# Nanobody design against a molybdate-binding protein

The target is the molybdate ABC transporter substrate-binding protein from Pseudomonadota.

Target sequence: MLKTLTCFVLLISLGAAHAGSATVAAAATLRYALDEISLQFTKATGHSLKVAYGSSGNFYSQIKQGAPFDVFLSADMVFPQKLVDEKLAALPVLPYSEGRLVLLLPRKTRLKPDGSLADLAAALKDGRLSKLAIANPTVAPYGMRAQEALMHADLWAKVKPRLVMGENIGQATQFVASGAAQAGLVALSLALAPELAVRTQYALVPREWHQPLVQGMVLIRPDNPAAKAFADFMNTAPARAVLKKYGYDEVLGR

Starting nanobody, numbered sequentially along the chain: QVQLVESGGGLVQAGGSLRLSCAASGRLSDDYILGWFRQAPGKERDIVAAIMMDVITKYYADSVKGRFTISRDNAKNTVYLQMNSLKPEDTAVYYCNAIKRILDPSLQDDSWGQGTQVTVSS

Predicted complex (target, then binder):
């Protein structure tokens, strides 16, 4: 009896009913916020996350080709909705945050930190701006929003020959931080992290100059308990506090 | 306006250790990051390490990773830089500064103190 109970208890304990993992495709804008949320999630639940960061459009293509992600966190609502419409992800698309577009500059700069982008035309003419960094607008939602803002400011045609395009918003941000570009239109969430804040400064681009950066997630494998738990964790007060820390707004009427 | 005062500099031999302190005269919110910077002779001032008010979120320059540790005591409004395995290349004036994270016109602008000299002899 006791020996049988001891063996059964050990087998139950070895079953590790609460320890699992999920593979996450995450928009690069989430790099610092999701790294922090992932640690909190693991501490709270015992589950682990395997996170890949990149552009939302590239992840959309990889998931269509059968890449084995459990969860997709996009920088928009469009790419996850396409997966749902194509029956490659579970209903519904869950909005989890709203991001902001910023003009990012090195801390030591001759450009004005002005989110109206008014100094950029003069800076092109006088040589203070030779390269402007954006994420590739064909695959990255922040690149698409940067193009829209530049069009609104009547700057797209002028800056297009001077673009340095990152594969994702993280790479575009690093072009500014490294000095490869004198300015960038990138994510507030990256500018607020210590790694960038100590080397850069920013100005907010007006919200009305581009489509809203409402960001959505979908479960690709909703039957994975770790993936389900992670999606639930994103709505918790600790996770929301981390998102707010990195400049994400709560999504109204989600 | 918050004032930041650096202390703890000095002369040490290569391989030695030193601990810098940065005392703040008032409260700083999560709208700031506290950073240690250094300026070597003939060079520009550059970041060494930074810490957020949560005392967990940190940044280190590649040249100091594994040797330097930044920490903060929120109760004392003090940031520390523990510098181990010091090299002659670490010789510089070290500055503490509060860096605005959030655009808010009511937040004070960055200001620099006098710094504290660290000299590492070979």
């Amino acid at each position: 009896m006791l020996k049988t109970l001891t063996c059964f208890v050990l087998l139950i304990s070895l079953g590790a009913a609460h320890a699992g993992s999920a593979t996450v495709a995450a928009a690069a804008t989430l790099r610092y916020a999701l790294d922090e949320i992932s640690l909190q999630f693991t501490k709270a639940t015992g589950h682990s996350l395997k996170v890949a960061y990149g552009s939302s459009g590239n992840f959309y293509s990889q998931i269509k080709q059968g890449a084995p992600f459990d969860v997709f966190l996009s920088a928009d609502m469009v790419f996850p909705q396409k997966l749902v419409d194509e029956k490659l992800a579970a209903l519904p698309v869950l909005p989890y945050s709203e991001g902001r577009l910023v003009l990012l500059l090195p801390r030591k700069t001759r450009l004005k930190p002005d989110g109206s982008l008014a100094d950029l035309a003069a800076a092109l003419k006088d040589g203070r701006l030779s390269k402007l960094a954006i994420a590739n607008p064909t695959v990255a939602p922040y690149g698409m929003r940067a193009q829209e803002a530049l069009m609104h400011a009547d700057l797209w045609a002028k800056v297009k020959p001077r673009l340095v395009m990152g594969e994702n918003i993280g790479q575009a941000t690093q072009f500014v931080a490294s000095g490869a570009a004198q300015a960038g239109l990138v994510a507030l969430s990256l500018a607020l992290a210590p790694e960038l804040a100590v080397r850069t400064q920013y100005a907010l681009v007006p919200r009305e100059w581009h489509q809203p950066l409402v960001q959505g997630m979908v479960l690709i494998r909703p039957d994975n308990p770790a993936a389900k738990a992670f999606a639930d964790f994103m709505n918790t007060a600790p996770a929301r506090a981390v998102l707010k820390k990195y400049g994400y707004d709560e999504v109204l009427g989600r | 306006q918050v004032q930041l005062v650096e202390s703890g500099g000095g002369l040490v031999q290569a391989g030695g250790s030193l601990r810098l302190s940065c005392a703040a005269s008032g409260r700083l919110s999560d709208d700031y990051i506290l950073g240690w910077f250094r300026q070597a002779p003939g060079k520009e001032r550059d970041i060494v390490a930074a810490i957020m008010m949560d005392v967990i979120t940190k940044y280190y320059a590649d040249s100091v990773k594994g040797r330097f540790t930044i920490s903060r005591d929120n109760a004392k409004n003090t940031v520390y830089l523990q510098m181990n395995s010091l090299k002659p290349e670490d010789t510089a004036v070290y500055y503490c500064n509060a860096i605005k994270r959030i655009l808010d016109p009511s937040l004070q602008d960055d200001s620099w103190g006098q710094g504290t000299q660290v000299t590492v002899s070979s």

All structures and effects on binding here are model predictions, not laboratory measurements.

## The CDR2 and CDR3 loops

Q: What happens when the binder changes M to S at position 52 in CDR2, plus R to N at position 101 and L to P at position 103 in CDR3?

A: Predicted affinity decreases sharply, so the starting design remains the incumbent, the best so far. Binder M52 rests against target P194 and K245, R101 hydrogen-bonds to the backbone of target L192 and K245, and L103 lies on target Y202 and A203. The variant cannot be placed reliably, and the effects of its changes cannot be separated.

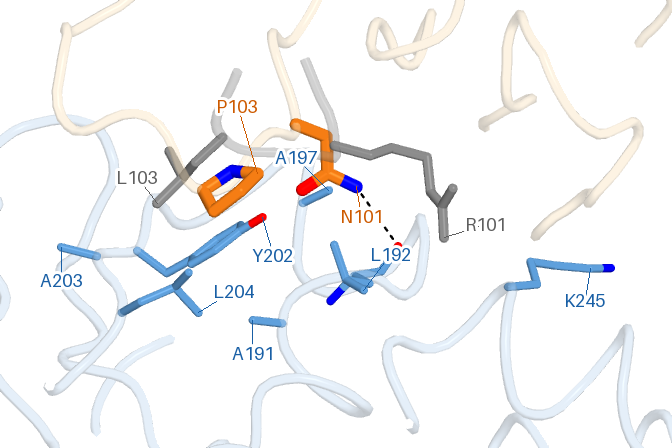
R to N at position 101 and L to P at position 103 near target L192, Y202 and K245, with old side chains gray, new ones orange and target residues blue. Throughout, dashed lines are the polar contacts of just the one model drawn; some don't hold up in repeat predictions, and the text doesn't count them.

Q: How does T to Q at position 57, in CDR2, fare?

A: It scores below the incumbent. Binder T57 touches target P194 and hydrogen-bonds to K245. The longer glutamine keeps P194 but reaches target E36 and bonds to the backbone of Y32 instead. The binder shifts, gaining some packing elsewhere while its D46 loses a salt bridge to target R199.

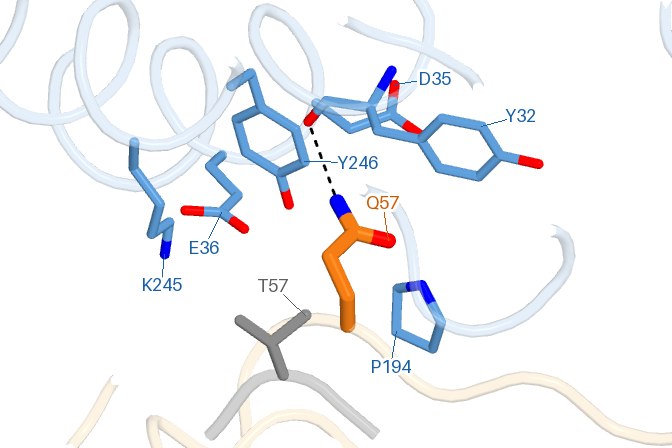
T to Q at position 57, with target Y32, E36, P194 and K245.

Q: And a shorter amide, T to N at position 57?

A: This is predicted to destabilize the complex severely. No dependable binding geometry emerges, so we can only infer that asparagine is a poor substitute for threonine beside target P194 and K245.

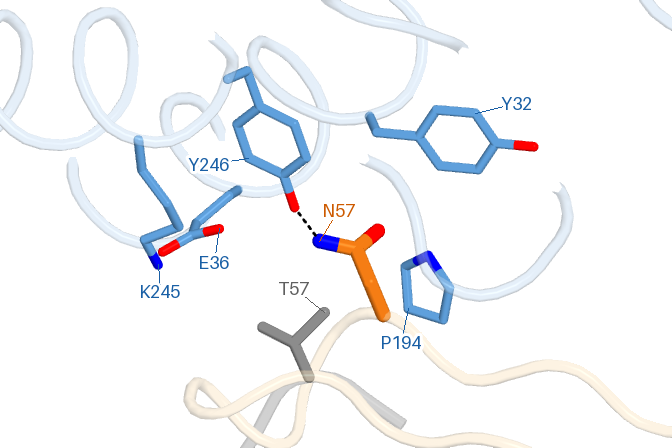
T to N at position 57, with target E36, P194 and K245.

Q: Suppose M to S at position 52 comes with D to S at position 54 and, in CDR3, I to V at position 99?

A: The variant badly underperforms in silico, and its placement is uncertain. In the incumbent, binder D54 forms a salt bridge with target K245, M52 leans on the same lysine, and I99 meets target V198. Shrinking all these side chains and removing the charge plausibly strips away both packing and attraction.

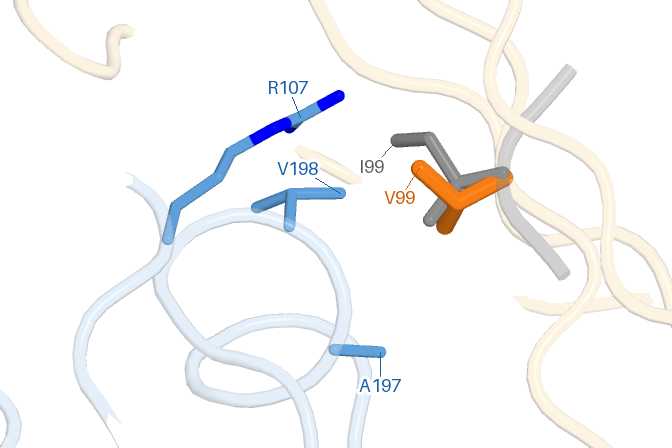
I to V at position 99, with target R107, A197 and V198.

Q: What does R to N at position 101 do alone?

A: It is predicted to diminish binding greatly, leaving no trustworthy model of the complex. The binder's arginine lies along target L192 and bonds to the backbone of L192 and K245. Asparagine can also donate hydrogen bonds, but it is probably too short to span that distance.

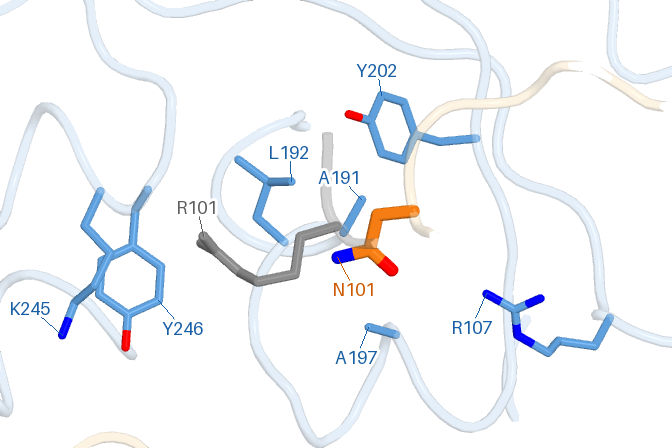
R to N at position 101, with target L192, Y202 and K245.

Q: What about T to I at position 57?

A: Predicted affinity decreases steeply, and the binder finds no convincing orientation. Isoleucine keeps threonine's branched shape but is bulkier and lacks the hydroxyl that bonds to target K245. Taken with both amides, this suggests that the site needs a small side chain with a precisely placed polar group.

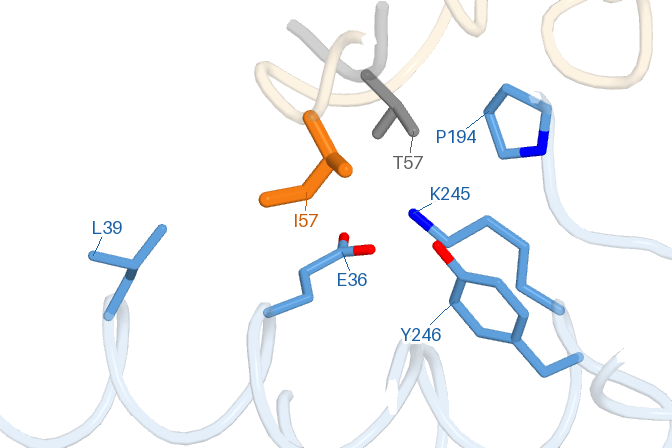
T to I at position 57, with target E36, P194 and K245.

## Around target V198

Q: What follows from Y to N at position 59, in CDR2?

A: The variant scores far below the incumbent. Binder Y59 spreads over target P194, E195 and V198 and hydrogen-bonds to R199. The new contacts cannot be modelled with confidence, but a small amide is unlikely to cover the helical surface that an aromatic ring does.

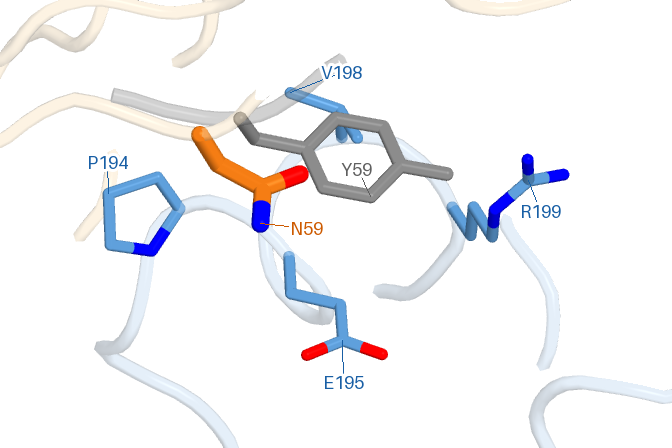
Y to N at position 59, with target P194, E195, V198 and R199.

Q: How do A to P at position 50, in CDR2, and I to H at position 99 work together?

A: The pair underperforms in silico. Binder A50 only grazes target V198, whereas proline presses on both P194 and V198. Histidine keeps isoleucine's contact with V198 and adds hydrogen bonds to target R107 and the A197 backbone. The framework gains packing too, but binder I33 loses target P194, D46 loses its bridge to R199, and L103 leaves A203. Those losses may outweigh the gains.

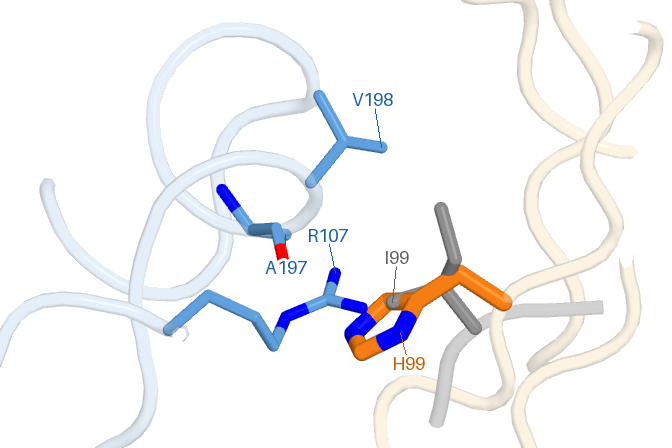
I to H at position 99, with target R107, A197 and V198.

## The middle of CDR3 and the patch around target K245

Q: What does a charge reversal in CDR3, D to R at position 104, bring?

A: Predicted affinity increases, and this variant becomes the incumbent. The aspartate has no lasting contact with the target, while arginine reaches target L204, although binder L103 loses A203. The long aliphatic stem may supply useful packing, enough to offset sitting near the like charge of target R100.

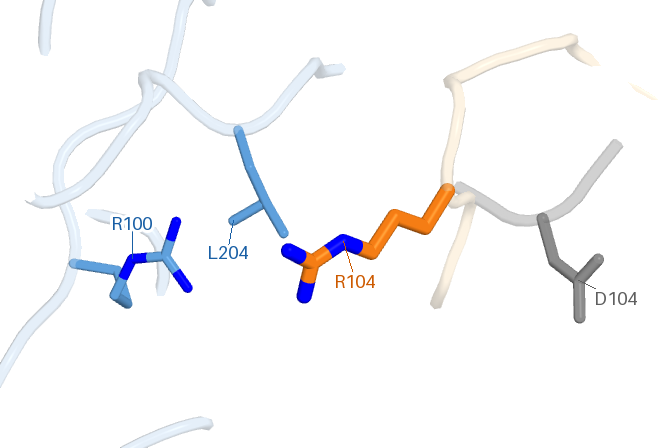
D to R at position 104 beside target R100 and L204, with the old binder laid onto the new pose.

Q: With binder R104 in place, how does T to N at position 57 fare?

A: It scores far below the new incumbent. This time the contacts can be read: asparagine stays on target P194 but bonds to E36 and Y246 in place of K245. As with glutamine, new hydrogen bonds do not appear to make up for the one to that lysine.

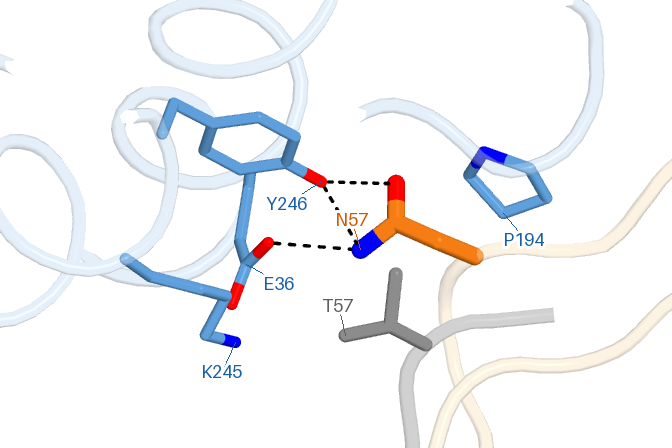
T to N at position 57, with target E36, P194, K245 and Y246.

Q: What if D to S at position 54 is paired with S to N at position 106, in CDR3?

A: The combination is predicted to destabilize the complex greatly, and no reliable arrangement is found. In the incumbent, binder D54 pairs with target K245, and S106 bonds to the backbone of target Y202. Neutral serine cannot form the salt bridge, a plausible cause, though neither change is isolated here.

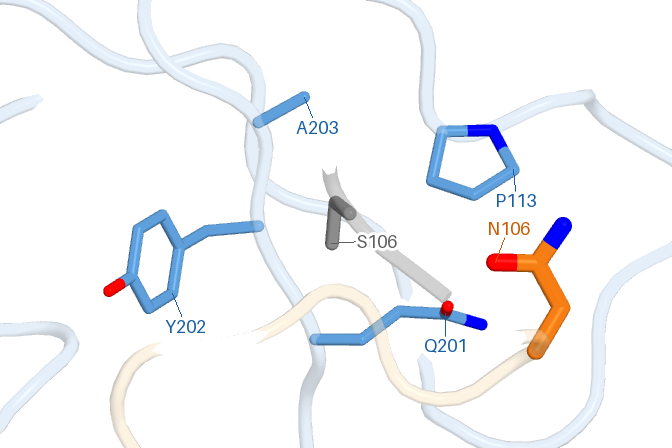
S to N at position 106 near target Q201, Y202 and A203, with the variant laid onto the earlier design's pose.

Q: And M to S at position 52 with I to V at position 99, leaving binder D54 as it is?

A: These changes are predicted to diminish binding. Serine only brushes target P194, where methionine covers P194 and K245, and valine holds target V198 but loses R107. Binder T57 and R101 also lose their hydrogen bonds to target K245, and R101 its backbone bond to Y202, despite some gains in the framework. The larger hydrophobic side chains may help seat their polar neighbours.

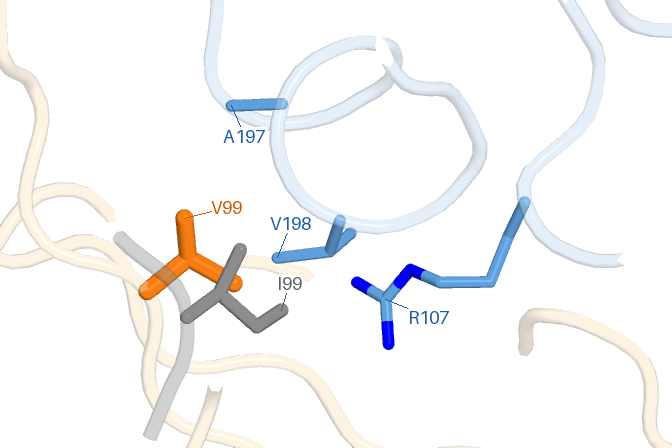
I to V at position 99, beside target R107, A197 and V198.

## Around target L192, Y202 and R107

Q: Within CDR3, what comes of I to H at position 102, L to P at position 103 and D to E at position 110?

A: The variant outperforms the incumbent in silico, and all three changes are carried forward. Histidine settles against target L192, which isoleucine only skims. Proline trades leucine's backbone hydrogen bond to target Y202 for packing on that residue, and may stiffen the loop. Glutamate preserves the salt bridge to target R107. No single change can take the credit, but P103, also part of the first variant, is evidently acceptable in this setting.

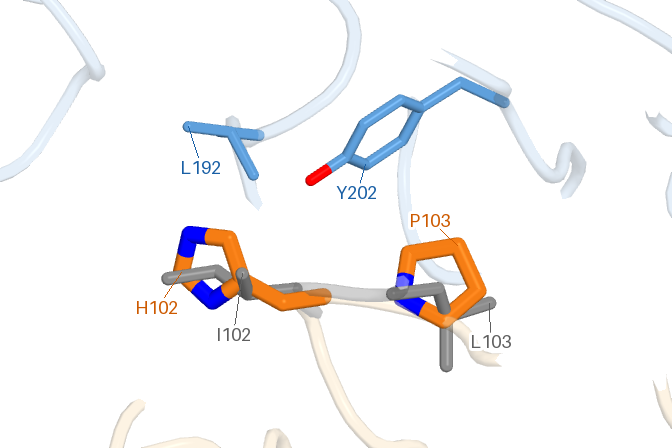
I to H at position 102 and L to P at position 103, with target L192 and Y202.

Q: What is the effect of R to L at position 101 together with E to R at position 110?

A: Predicted affinity decreases by a wide margin. Leucine contacts target L192, A197 and Y202, but arginine's hydrogen bonds are gone. Binder R110 bonds to the backbone of target A197 and T200, yet puts a positive charge beside target R107, where there was a salt bridge. Binder I99, H102 and P103 lose packing as well. Both the missing bonds and the repulsion could contribute.

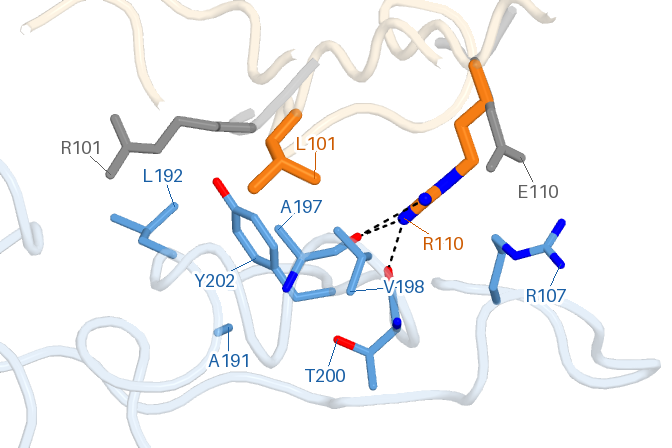
R to L at position 101 and E to R at position 110, with target R107, L192, A197 and Y202.

Q: How about K to L at position 100 with S to N at position 106, both in CDR3?

A: The pair is predicted to boost binding and joins the incumbent. Neither position holds a steady target contact before or after, since binder S106 no longer bonds to target Y202 by this stage. Binder H102 does gain a hydrogen bond to Y202. An indirect effect on loop shape is possible, but contacts at the changed positions do not explain the result.

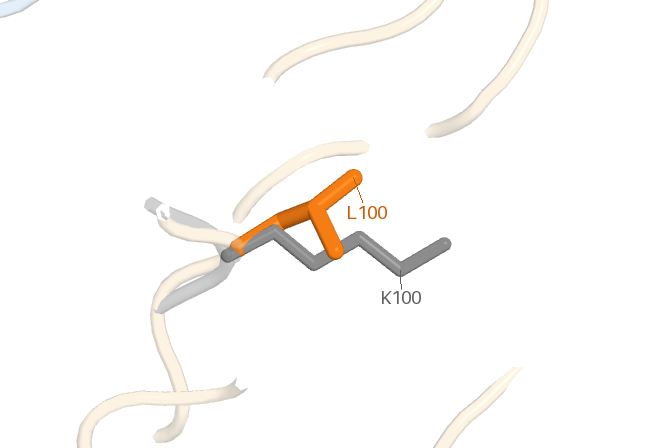
K to L at position 100, with no target residue close enough to be drawn.

Q: What happens with Y to N at position 59 and R to M at position 101?

A: The variant scores far below the incumbent and has no credible placement. Asparagine removes the ring that covers target P194, E195 and V198. Methionine is long, but lacks arginine's donors for the backbone of target L192 and K245. Its own cost is unclear, because the change at position 59 alone already brings a large predicted loss in the starting design.

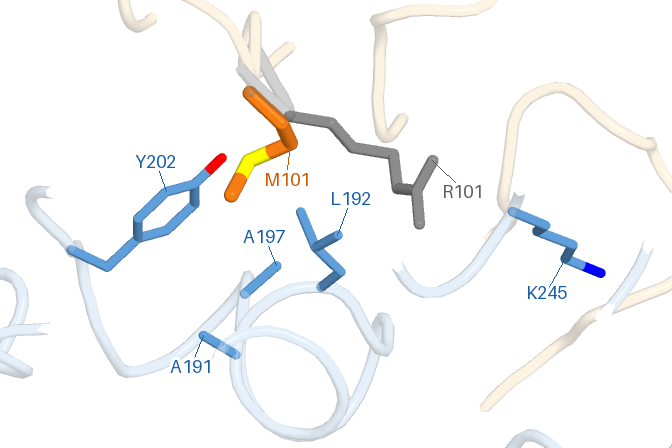
R to M at position 101 near target L192, Y202 and K245, with the variant laid onto the earlier design's pose.

## The whole interface

The best design carries K to L at position 100, I to H at position 102, L to P at position 103, D to R at position 104, S to N at position 106 and D to E at position 110. It scores far above the start, and its interface is predicted with confidence.

Final sequence: QVQLVESGGGLVQAGGSLRLSCAASGRLSDDYILGWFRQAPGKERDIVAAIMMDVITKYYADSVKGRFTISRDNAKNTVYLQMNSLKPEDTAVYYCNAILRHPRPNLQDESWGQGTQVTVSS

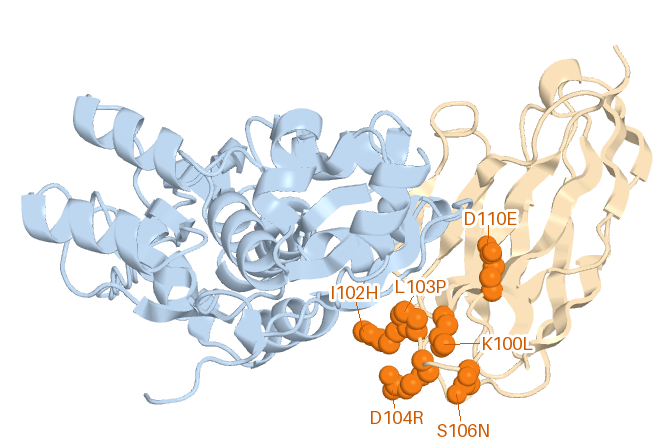
The final complex, with the target pale blue, the binder pale orange and side chains that differ from the start as orange spheres.

The predictions favor a binder that covers target P194 and V198 with hydrophobic and aromatic side chains, here I33, I47, M52, Y59 and I99. Around target K245, they favor an acid at binder position 54, threonine at 57 and an arginine at 101 that reaches the target backbone. An acid at binder position 110 complements target R107. The evidence is most direct for binder T57, Y59 and R101, each changed on its own, and the other preferences rest on combined changes or modelled contacts.

The predicted gains all lie in CDR3, with arginine at position 104 and with combinations that set binder H102 and P103 against target L192 and Y202. The predictions argue against shrinking the central side chains, placing a positive charge opposite target R107, or trading the hydrogen bonds to target K245 for new ones nearby.